# Mutating a nanobody against the N-terminal domain of RimO

The target was the MTTase N-terminal domain of ribosomal protein uS12 methylthiotransferase RimO from Cytophaga hutchinsonii.

Target sequence: TKVNIVTLGCSKNLVDSENLLTQLRGNGIEAEHESKNDNSNVVVINTCGFIDNAKQESIDTILRYIDAKENGLIDKIYVSGCLSQRYKDDMEREMPQVDAFFGSNELPAILKKFRA

Starting nanobody, numbered sequentially along the chain: EVQLVESGGGVVQPGGSLRLSCAASGFTFSVRAMYWYRQAAGIERELIASITRTGRTDYVDSVKGRFTISRDNSENTMYLQMNSLRAEDTGLYYCASSLIDLREPSLEDLDYWGQGTLVTVSS

Modelled complex:
Amino acid sequence: TKVNIVTLGCSKNLVDSENLLTQLRGNGIEAEHESKNDNSNVVVINTCGFIDNAKQESIDTILRYIDAKENGLIDKIYVSGCLSQRYKDDMEREMPQVDAFFGSNELPAILKKFRA
Amino acid sequence: EVQLVESGGGVVQPGGSLRLSCAASGFTFSVRAMYWYRQAAGIERELIASITRTGRTDYVDSVKGRFTISRDNSENTMYLQMNSLRAEDTGLYYCASSLIDLREPSLEDLDYWGQGTLVTVSS
């Protein structure tokens, strides 16, 4: 399992992503943040729900990874952050290819996915 | 700049037909949910039809079987085909958009709106 963390939006999301990266690595999980030559099989997309351009970019990014998963290029998609927190039920209905949605303050729940 | 521009409204007799268009620019049309609302005089705007990014549609009961919502992602345009028009269909018709499909959107969740096109059904 190799994880790539993709961060959209504001500086708070960057801090949250760096914290997640540190905790993944501290638990022995191979992970990168914003990998350029990404050969990971799991993506965590940390979304923004406050800045208009970042909201649209967050949706576009999720859809690109859904296409990648449908083509066998990645195995798992996890989505977190404020947009996920705000619209969780609607996003679960519209994007069933995403393996799990998490809110902004749910780092422990994300980490549990990698211990199973 | 985001724009939604409605067209195709006009005056039509009861039983007639009109086709409304909503031309979109300034955003990635193909990934957004799109909606038609109408507003009759003295009444709040009502959602009448919706279409998801993948083409799934929904309608309020009063227009089912008479109106058809569709989208053409290559033209960045949404349509509303209105058949068997009735006097109560008279109103200002708006297109609107949200980031994702919302089962029961609030007006705040619809972050893009057009200016409206007037449909008058009169004998």

Every structure and outcome here reflects a computed view of the interface, not a laboratory measurement.

## Round 1: R53N

The starting design served as the first reference. Its CDR2 residue R53, which lay against target L63 and formed a salt bridge with target E94, became asparagine. The mutation was predicted to be severely damaging. The binder could no longer be placed reliably, plausibly because a short, neutral side chain offers neither the reach nor the charge of arginine.

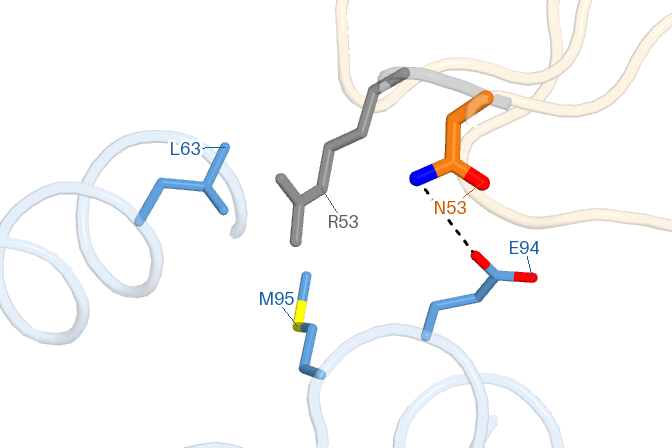
R53N is shown near target L63, E94 and M95, with the old side chain gray, the new one orange and target residues blue. Each close-up shows one of several predicted models, with close polar atoms joined by dashes; the text goes by what most predictions agree on, which may be fewer bonds.

## Round 2: R32Y and L102N

Binder R32 in CDR1 had hydrogen-bonded to target Q56, while L102 in CDR3 had rested against target Y87 and D90. The double mutant scored far below the reference. Its docking was uncertain. Losing the hydrogen bond or leucine's nonpolar surface could have mattered, but the two effects were not separated.

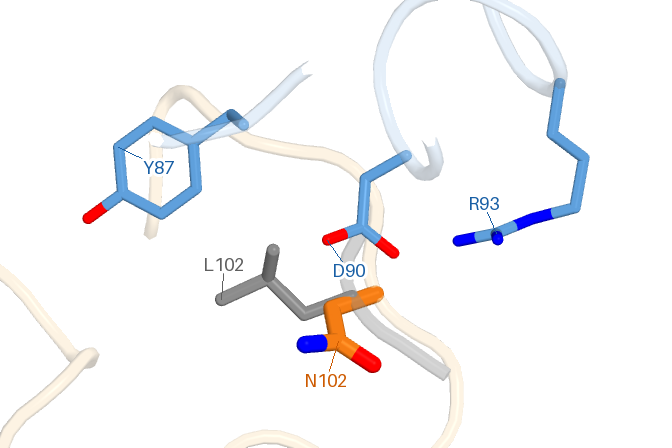
L102N is overlaid on the reference pose beside target Y87, D90 and R93.

## Round 3: V31S and D109Y

V31 in the binder's CDR1 had touched target L63, and D109 in CDR3 had hydrogen-bonded to target Y87. The predicted effect was strongly negative, and no dependable complex emerged. Serine may have been a poor partner for leucine, or tyrosine too bulky to stand in for aspartate.

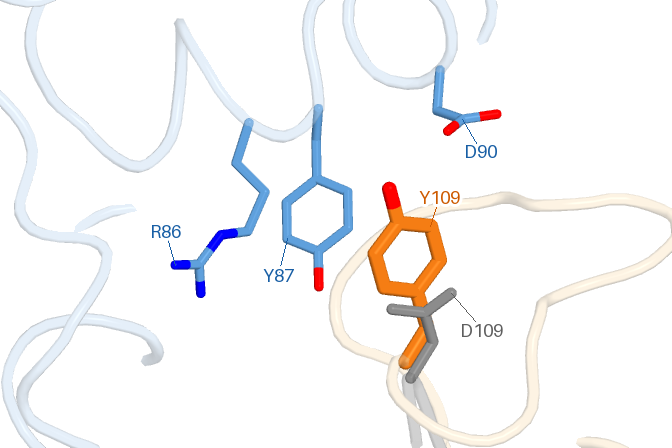
D109Y is superimposed on the reference pose near target R86, Y87 and D90.

## Round 4: I100L

Binder I100, nestled among target I59, Y87, D90 and M91, was exchanged for its isomer leucine. This scored far below the reference, leaving no trustworthy contacts to inspect. Since the two residues share size and hydrophobicity, the result suggested that shape mattered: isoleucine branches closer to the backbone.

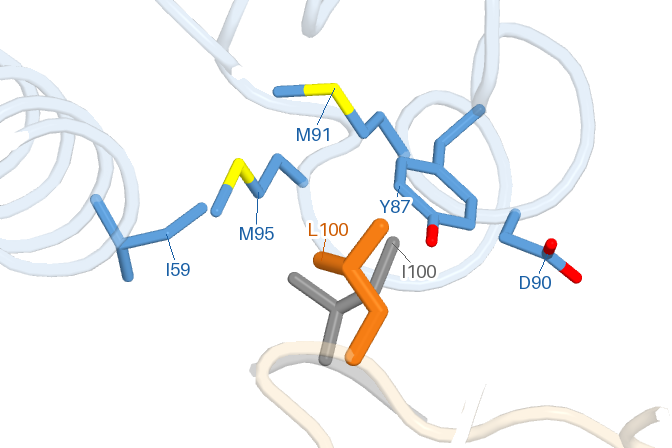
I100L appears among target I59, Y87, D90, M91 and M95.

## Round 5: V31A and D109S

Smaller residues replaced binder V31, the neighbor of target L63, and binder D109, the hydrogen-bond partner of target Y87. The pair was predicted to be damaging. The binding geometry remained unresolved, though either shortened side chain might have fallen short of its partner.

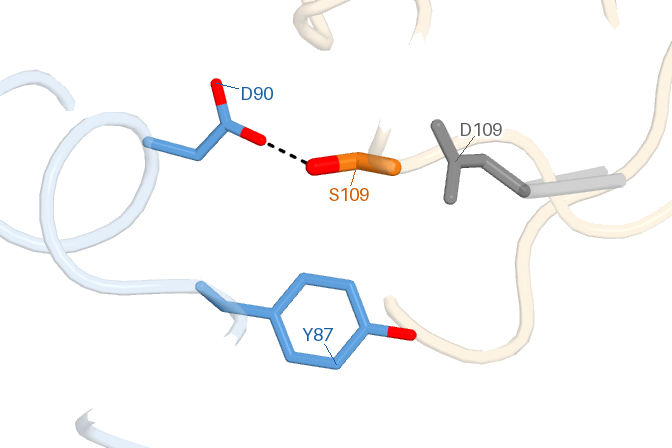
D109S is drawn with target Y87 and D90.

## Round 6: I100H

Histidine took the place of binder I100 amid target I59, Y87, D90 and M91. The predicted effect was strongly negative. No reliable arrangement was found, and a flat, polar ring probably suited this largely hydrophobic patch poorly.

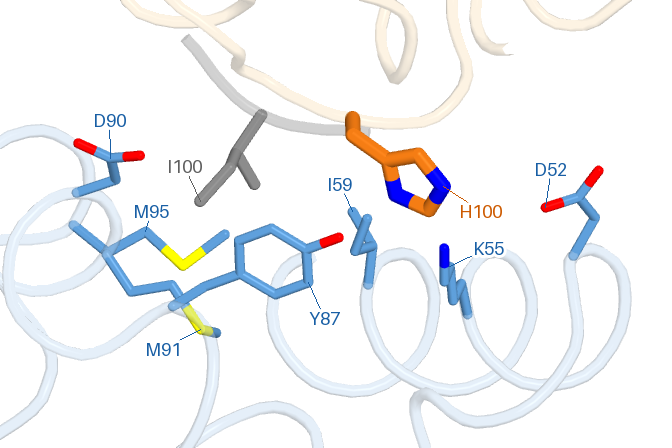
I100H is shown with target residues including I59, Y87, M91 and M95.

## Round 7: I100W and D101N

Binder I100 had occupied that same patch. Its neighbor D101 had held target R93 through a salt bridge and a backbone hydrogen bond, while lying near the like-charged target E94. Mutating both was predicted to be severely damaging. The pose was uncertain; tryptophan's bulk was a plausible cause, although this round did not isolate it.

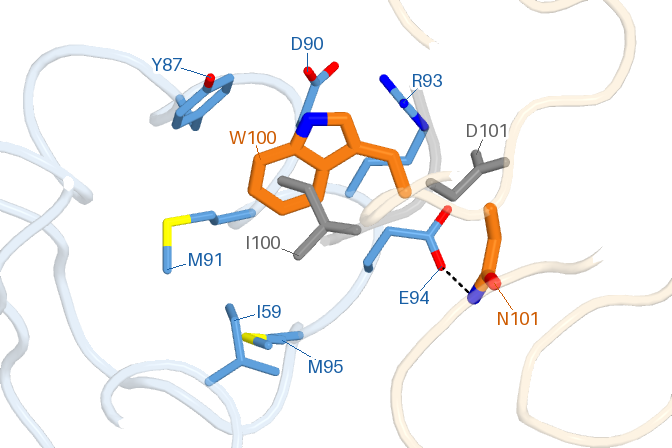
I100W and D101N appear with target residues including I59, Y87, M91, R93 and E94.

## Round 8: T52Y and L102Y

Tyrosines replaced binder T52, which had only grazed target E94, and binder L102, which had leaned on target Y87 and D90. The variant scored far below the reference and lacked a credible docking position. Either large ring could have crowded the interface.

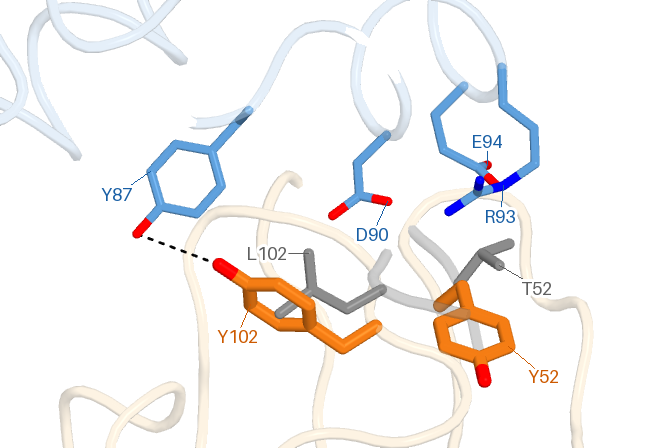
T52Y and L102Y are shown near target Y87, D90, R93 and E94.

## Round 9: R103D

Binder R103 had lain against target R93, bringing positive charges together. Reversing its charge had a negative predicted effect, and the new contacts could not be established. Target D90 was also nearby, so aspartate may simply have traded one repulsion for another.

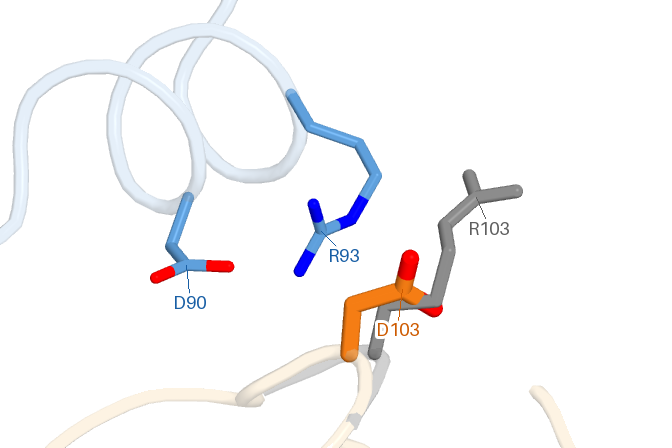
R103D is drawn beside target D90 and R93.

## Round 10: V31L and R56D

Binder V31 had contacted target L63, and R56 in CDR2 had formed a salt bridge with target E94. Together the mutations were predicted to be highly damaging. No pose could be trusted. An acid facing target E94 would be expected to repel it, though the larger leucine may also have contributed.

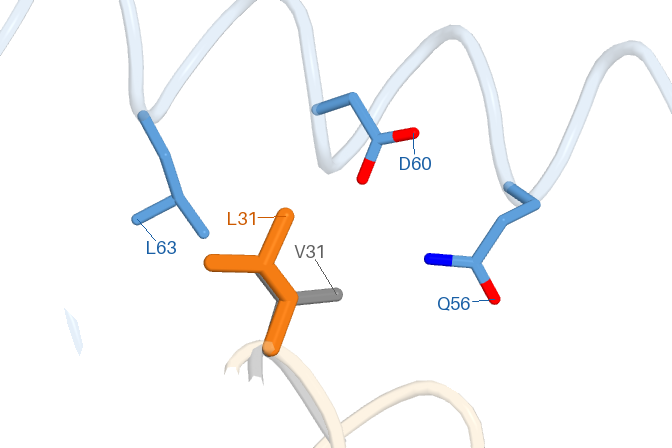
V31L is laid over the reference pose near target Q56, D60 and L63.

## Round 11: I100F and R103E

This round changed binder I100, in the patch around target I59 and M91, and binder R103, alongside target R93. The variant scored below the reference, with its placement in doubt. The aromatic ring might have fitted poorly, and glutamate might have been repelled by target D90.

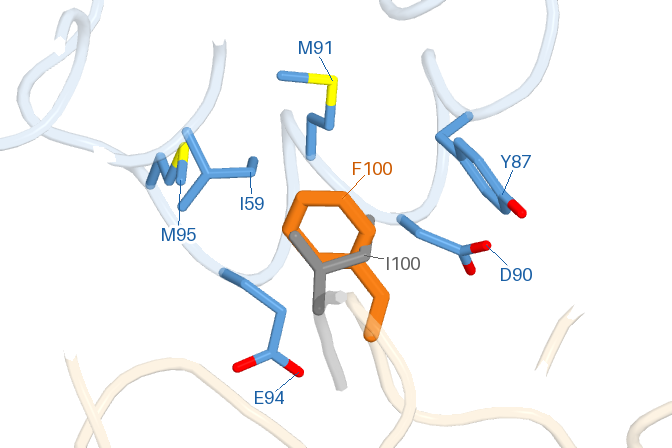
I100F appears among target I59, Y87, D90, M91, E94 and M95.

## Round 12: R32K

Binder R32, the hydrogen-bond partner of target Q56, became lysine. The predicted effect was negative, and the complex was too uncertain to interpret. Because the charge was preserved, arginine's length or its flat guanidinium group probably mattered in this design.

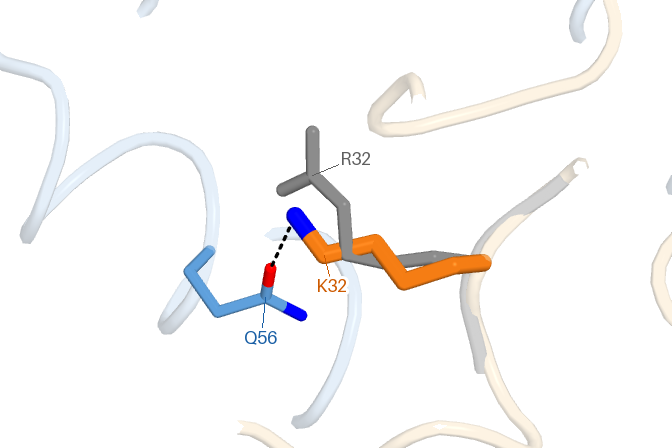
R32K is shown with target Q56.

## Round 13: T52S and R103K

Binder T52 had brushed target E94, and binder R103 had pressed against the similarly charged target R93. The variant scored above the reference and replaced it, so both mutations were carried forward.

S52 still only skimmed target E94. K103 made a backbone hydrogen bond to target D90 and no longer lay against target R93, although binder R56 now approached that positive charge. Less repulsion at position 103 may have helped, but neither mutation was tested alone.

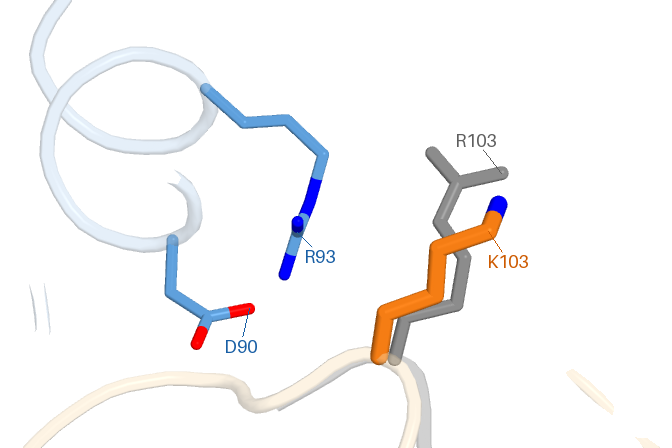
R103K is drawn with target D90 and R93.

## Round 14: L99I and D101N

In the new reference, binder L99 touched target K55, Q56 and I59. Binder D101 had its salt bridge and backbone hydrogen bond to target R93, and sat against the acidic target E94. The pair was predicted to be advantageous and became part of the reference.

I99 contacted target K55, I59 and L83. N101 kept the backbone bond and the contact with target E94, shedding both the salt bridge and the repulsion. Meanwhile, binder I100 exchanged target Y87 and D90 for E94 and M95. Either repacking or charge removal could explain the gain. Since D101N was acceptable here, tryptophan became the likelier culprit in round 7.

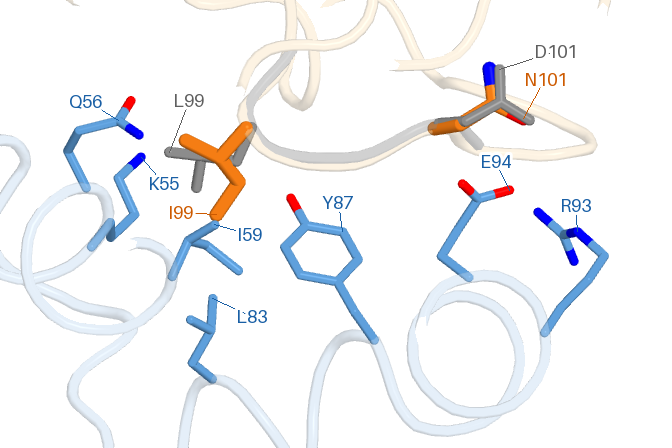
L99I and D101N are shown with target K55, Q56, I59, L83, Y87, R93 and E94.

## Round 15: V31T

Binder V31, resting against target L63, became threonine, which has a hydroxyl in place of a methyl group. The predicted effect was positive, and this variant became the reference.

T31 retained the contact with target L63 and hydrogen-bonded to target Q56, while binder R32 lost its own bond to that residue. Binder T28 now met target Q56, I100 regained target Y87, and I99 left target L83. Threonine probably suited this spot because it kept valine's shape while serving a polar neighbor.

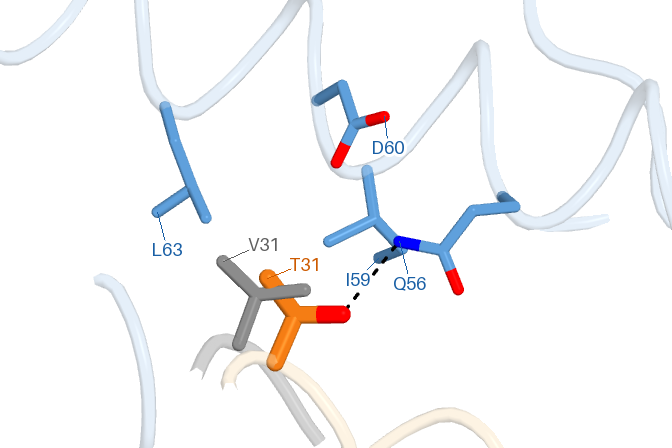
V31T appears beside target Q56, I59, D60 and L63.

## Round 16: N101A and K103R

Binder N101 had touched target E94 and made a backbone hydrogen bond to target R93; binder K103 had made one to target D90. The mutations were predicted to be tolerated, scoring about level with the reference, which was retained.

A101 still touched target E94 but lost the hydrogen bond. R103 kept the bond to target D90 and returned to target R93. Unless opposing effects cancelled, neither asparagine nor lysine was essential.

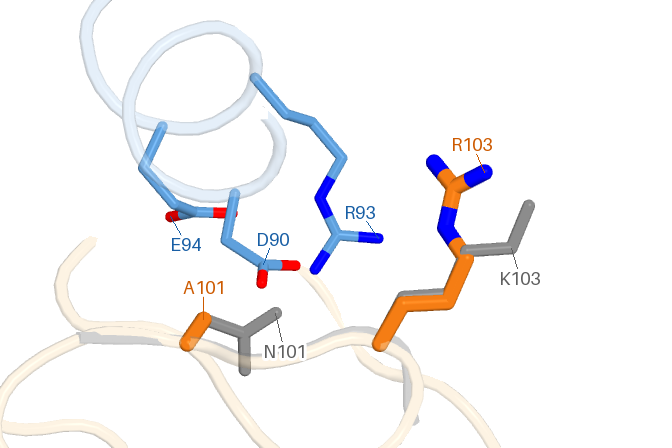
N101A and K103R are drawn near target D90, R93 and E94.

## Round 17: N101H and D109Y

Binder N101 had engaged target R93 and E94. Binder D109 by now formed a salt bridge with target R86, besides touching and hydrogen-bonding to target Y87. This variant scored below the reference.

H101 preserved asparagine's contacts, whereas Y109 merely rested against target R86. Losing aspartate's polar interactions was therefore the likelier cause, although histidine could not be cleared.

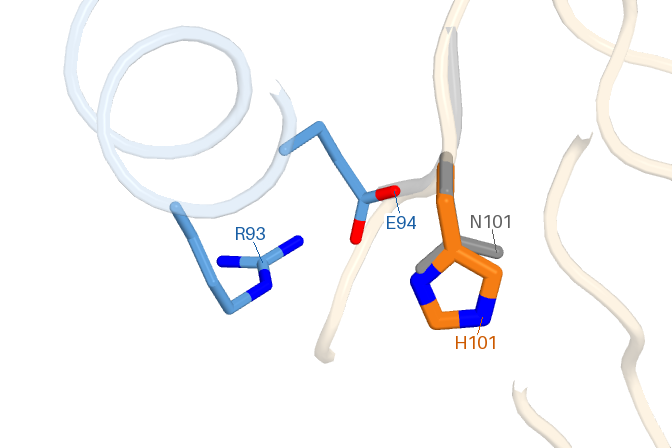
N101H is shown beside target R93 and E94.

## Round 18: S52L and D111K

Binder S52 had made only glancing contact with target E94. D111 in CDR3 had formed a salt bridge with target K55 while lying near the acidic target D52. The predicted effect was strongly negative, with no convincing bound arrangement. Lysine may have repelled target K55, and leucine may have needed more room than position 52 allowed.

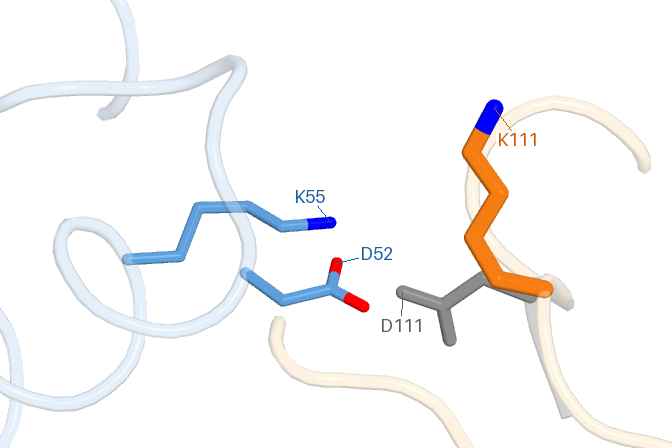
D111K is overlaid on the reference pose with target D52 and K55.

## Round 19: R56K and E108D

Binder R56 had paired with target E94 close to the positive target R93, and binder E108 had scarcely reached target R86. The predicted effect was neutral, and the reference stayed unchanged.

K56 only brushed target R93, and D108 remained at the fringe of target R86. Relief from repulsion may have offset the lost salt bridge.

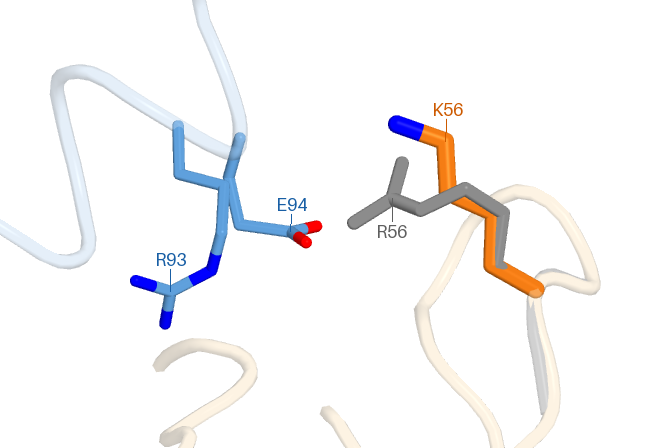
R56K appears with target R93 and E94.

## The final design and what the target favors

The best design came from round 15 and carried V31T, T52S, L99I, D101N and R103K. It scored far above the start, and its interface was predicted with confidence.

Final sequence: EVQLVESGGGVVQPGGSLRLSCAASGFTFSTRAMYWYRQAAGIERELIASISRTGRTDYVDSVKGRFTISRDNSENTMYLQMNSLRAEDTGLYYCASSIINLKEPSLEDLDYWGQGTLVTVSS

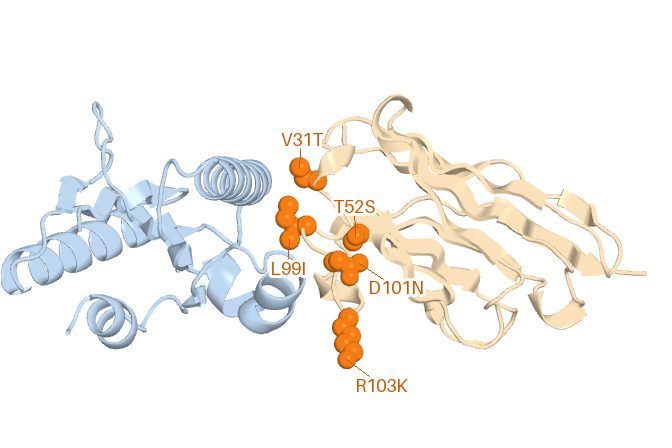
The whole final complex shows the target in pale blue, the binder in pale orange and the side chains that differ from the start as orange spheres.

On this mostly helical site, the predictions favored a hydrophobic CDR3 center: I99 against target K55, I59 and Y87, I100 against target Y87, M91, E94 and M95, and L102 against target Y87 and D90. Around it, they favored acidic binder residues at 109 and 111, facing target R86 and K55 respectively. Binder position 31 was best served by threonine, reaching both target Q56 and L63. Arginine was preferred at binder positions 32 and 53, though these were tested only in the starting design.

Other binder positions appeared more flexible, accepting asparagine or alanine at 101 and either lysine or arginine at 56 and 103. The predictions argued against replacing binder I100, even with leucine, and against an acid at 103. With less certainty, because the mutations came in pairs, they also disfavored bulk at 52, an acid at 56, replacing L102, and removing the negative charge at 109 or 111.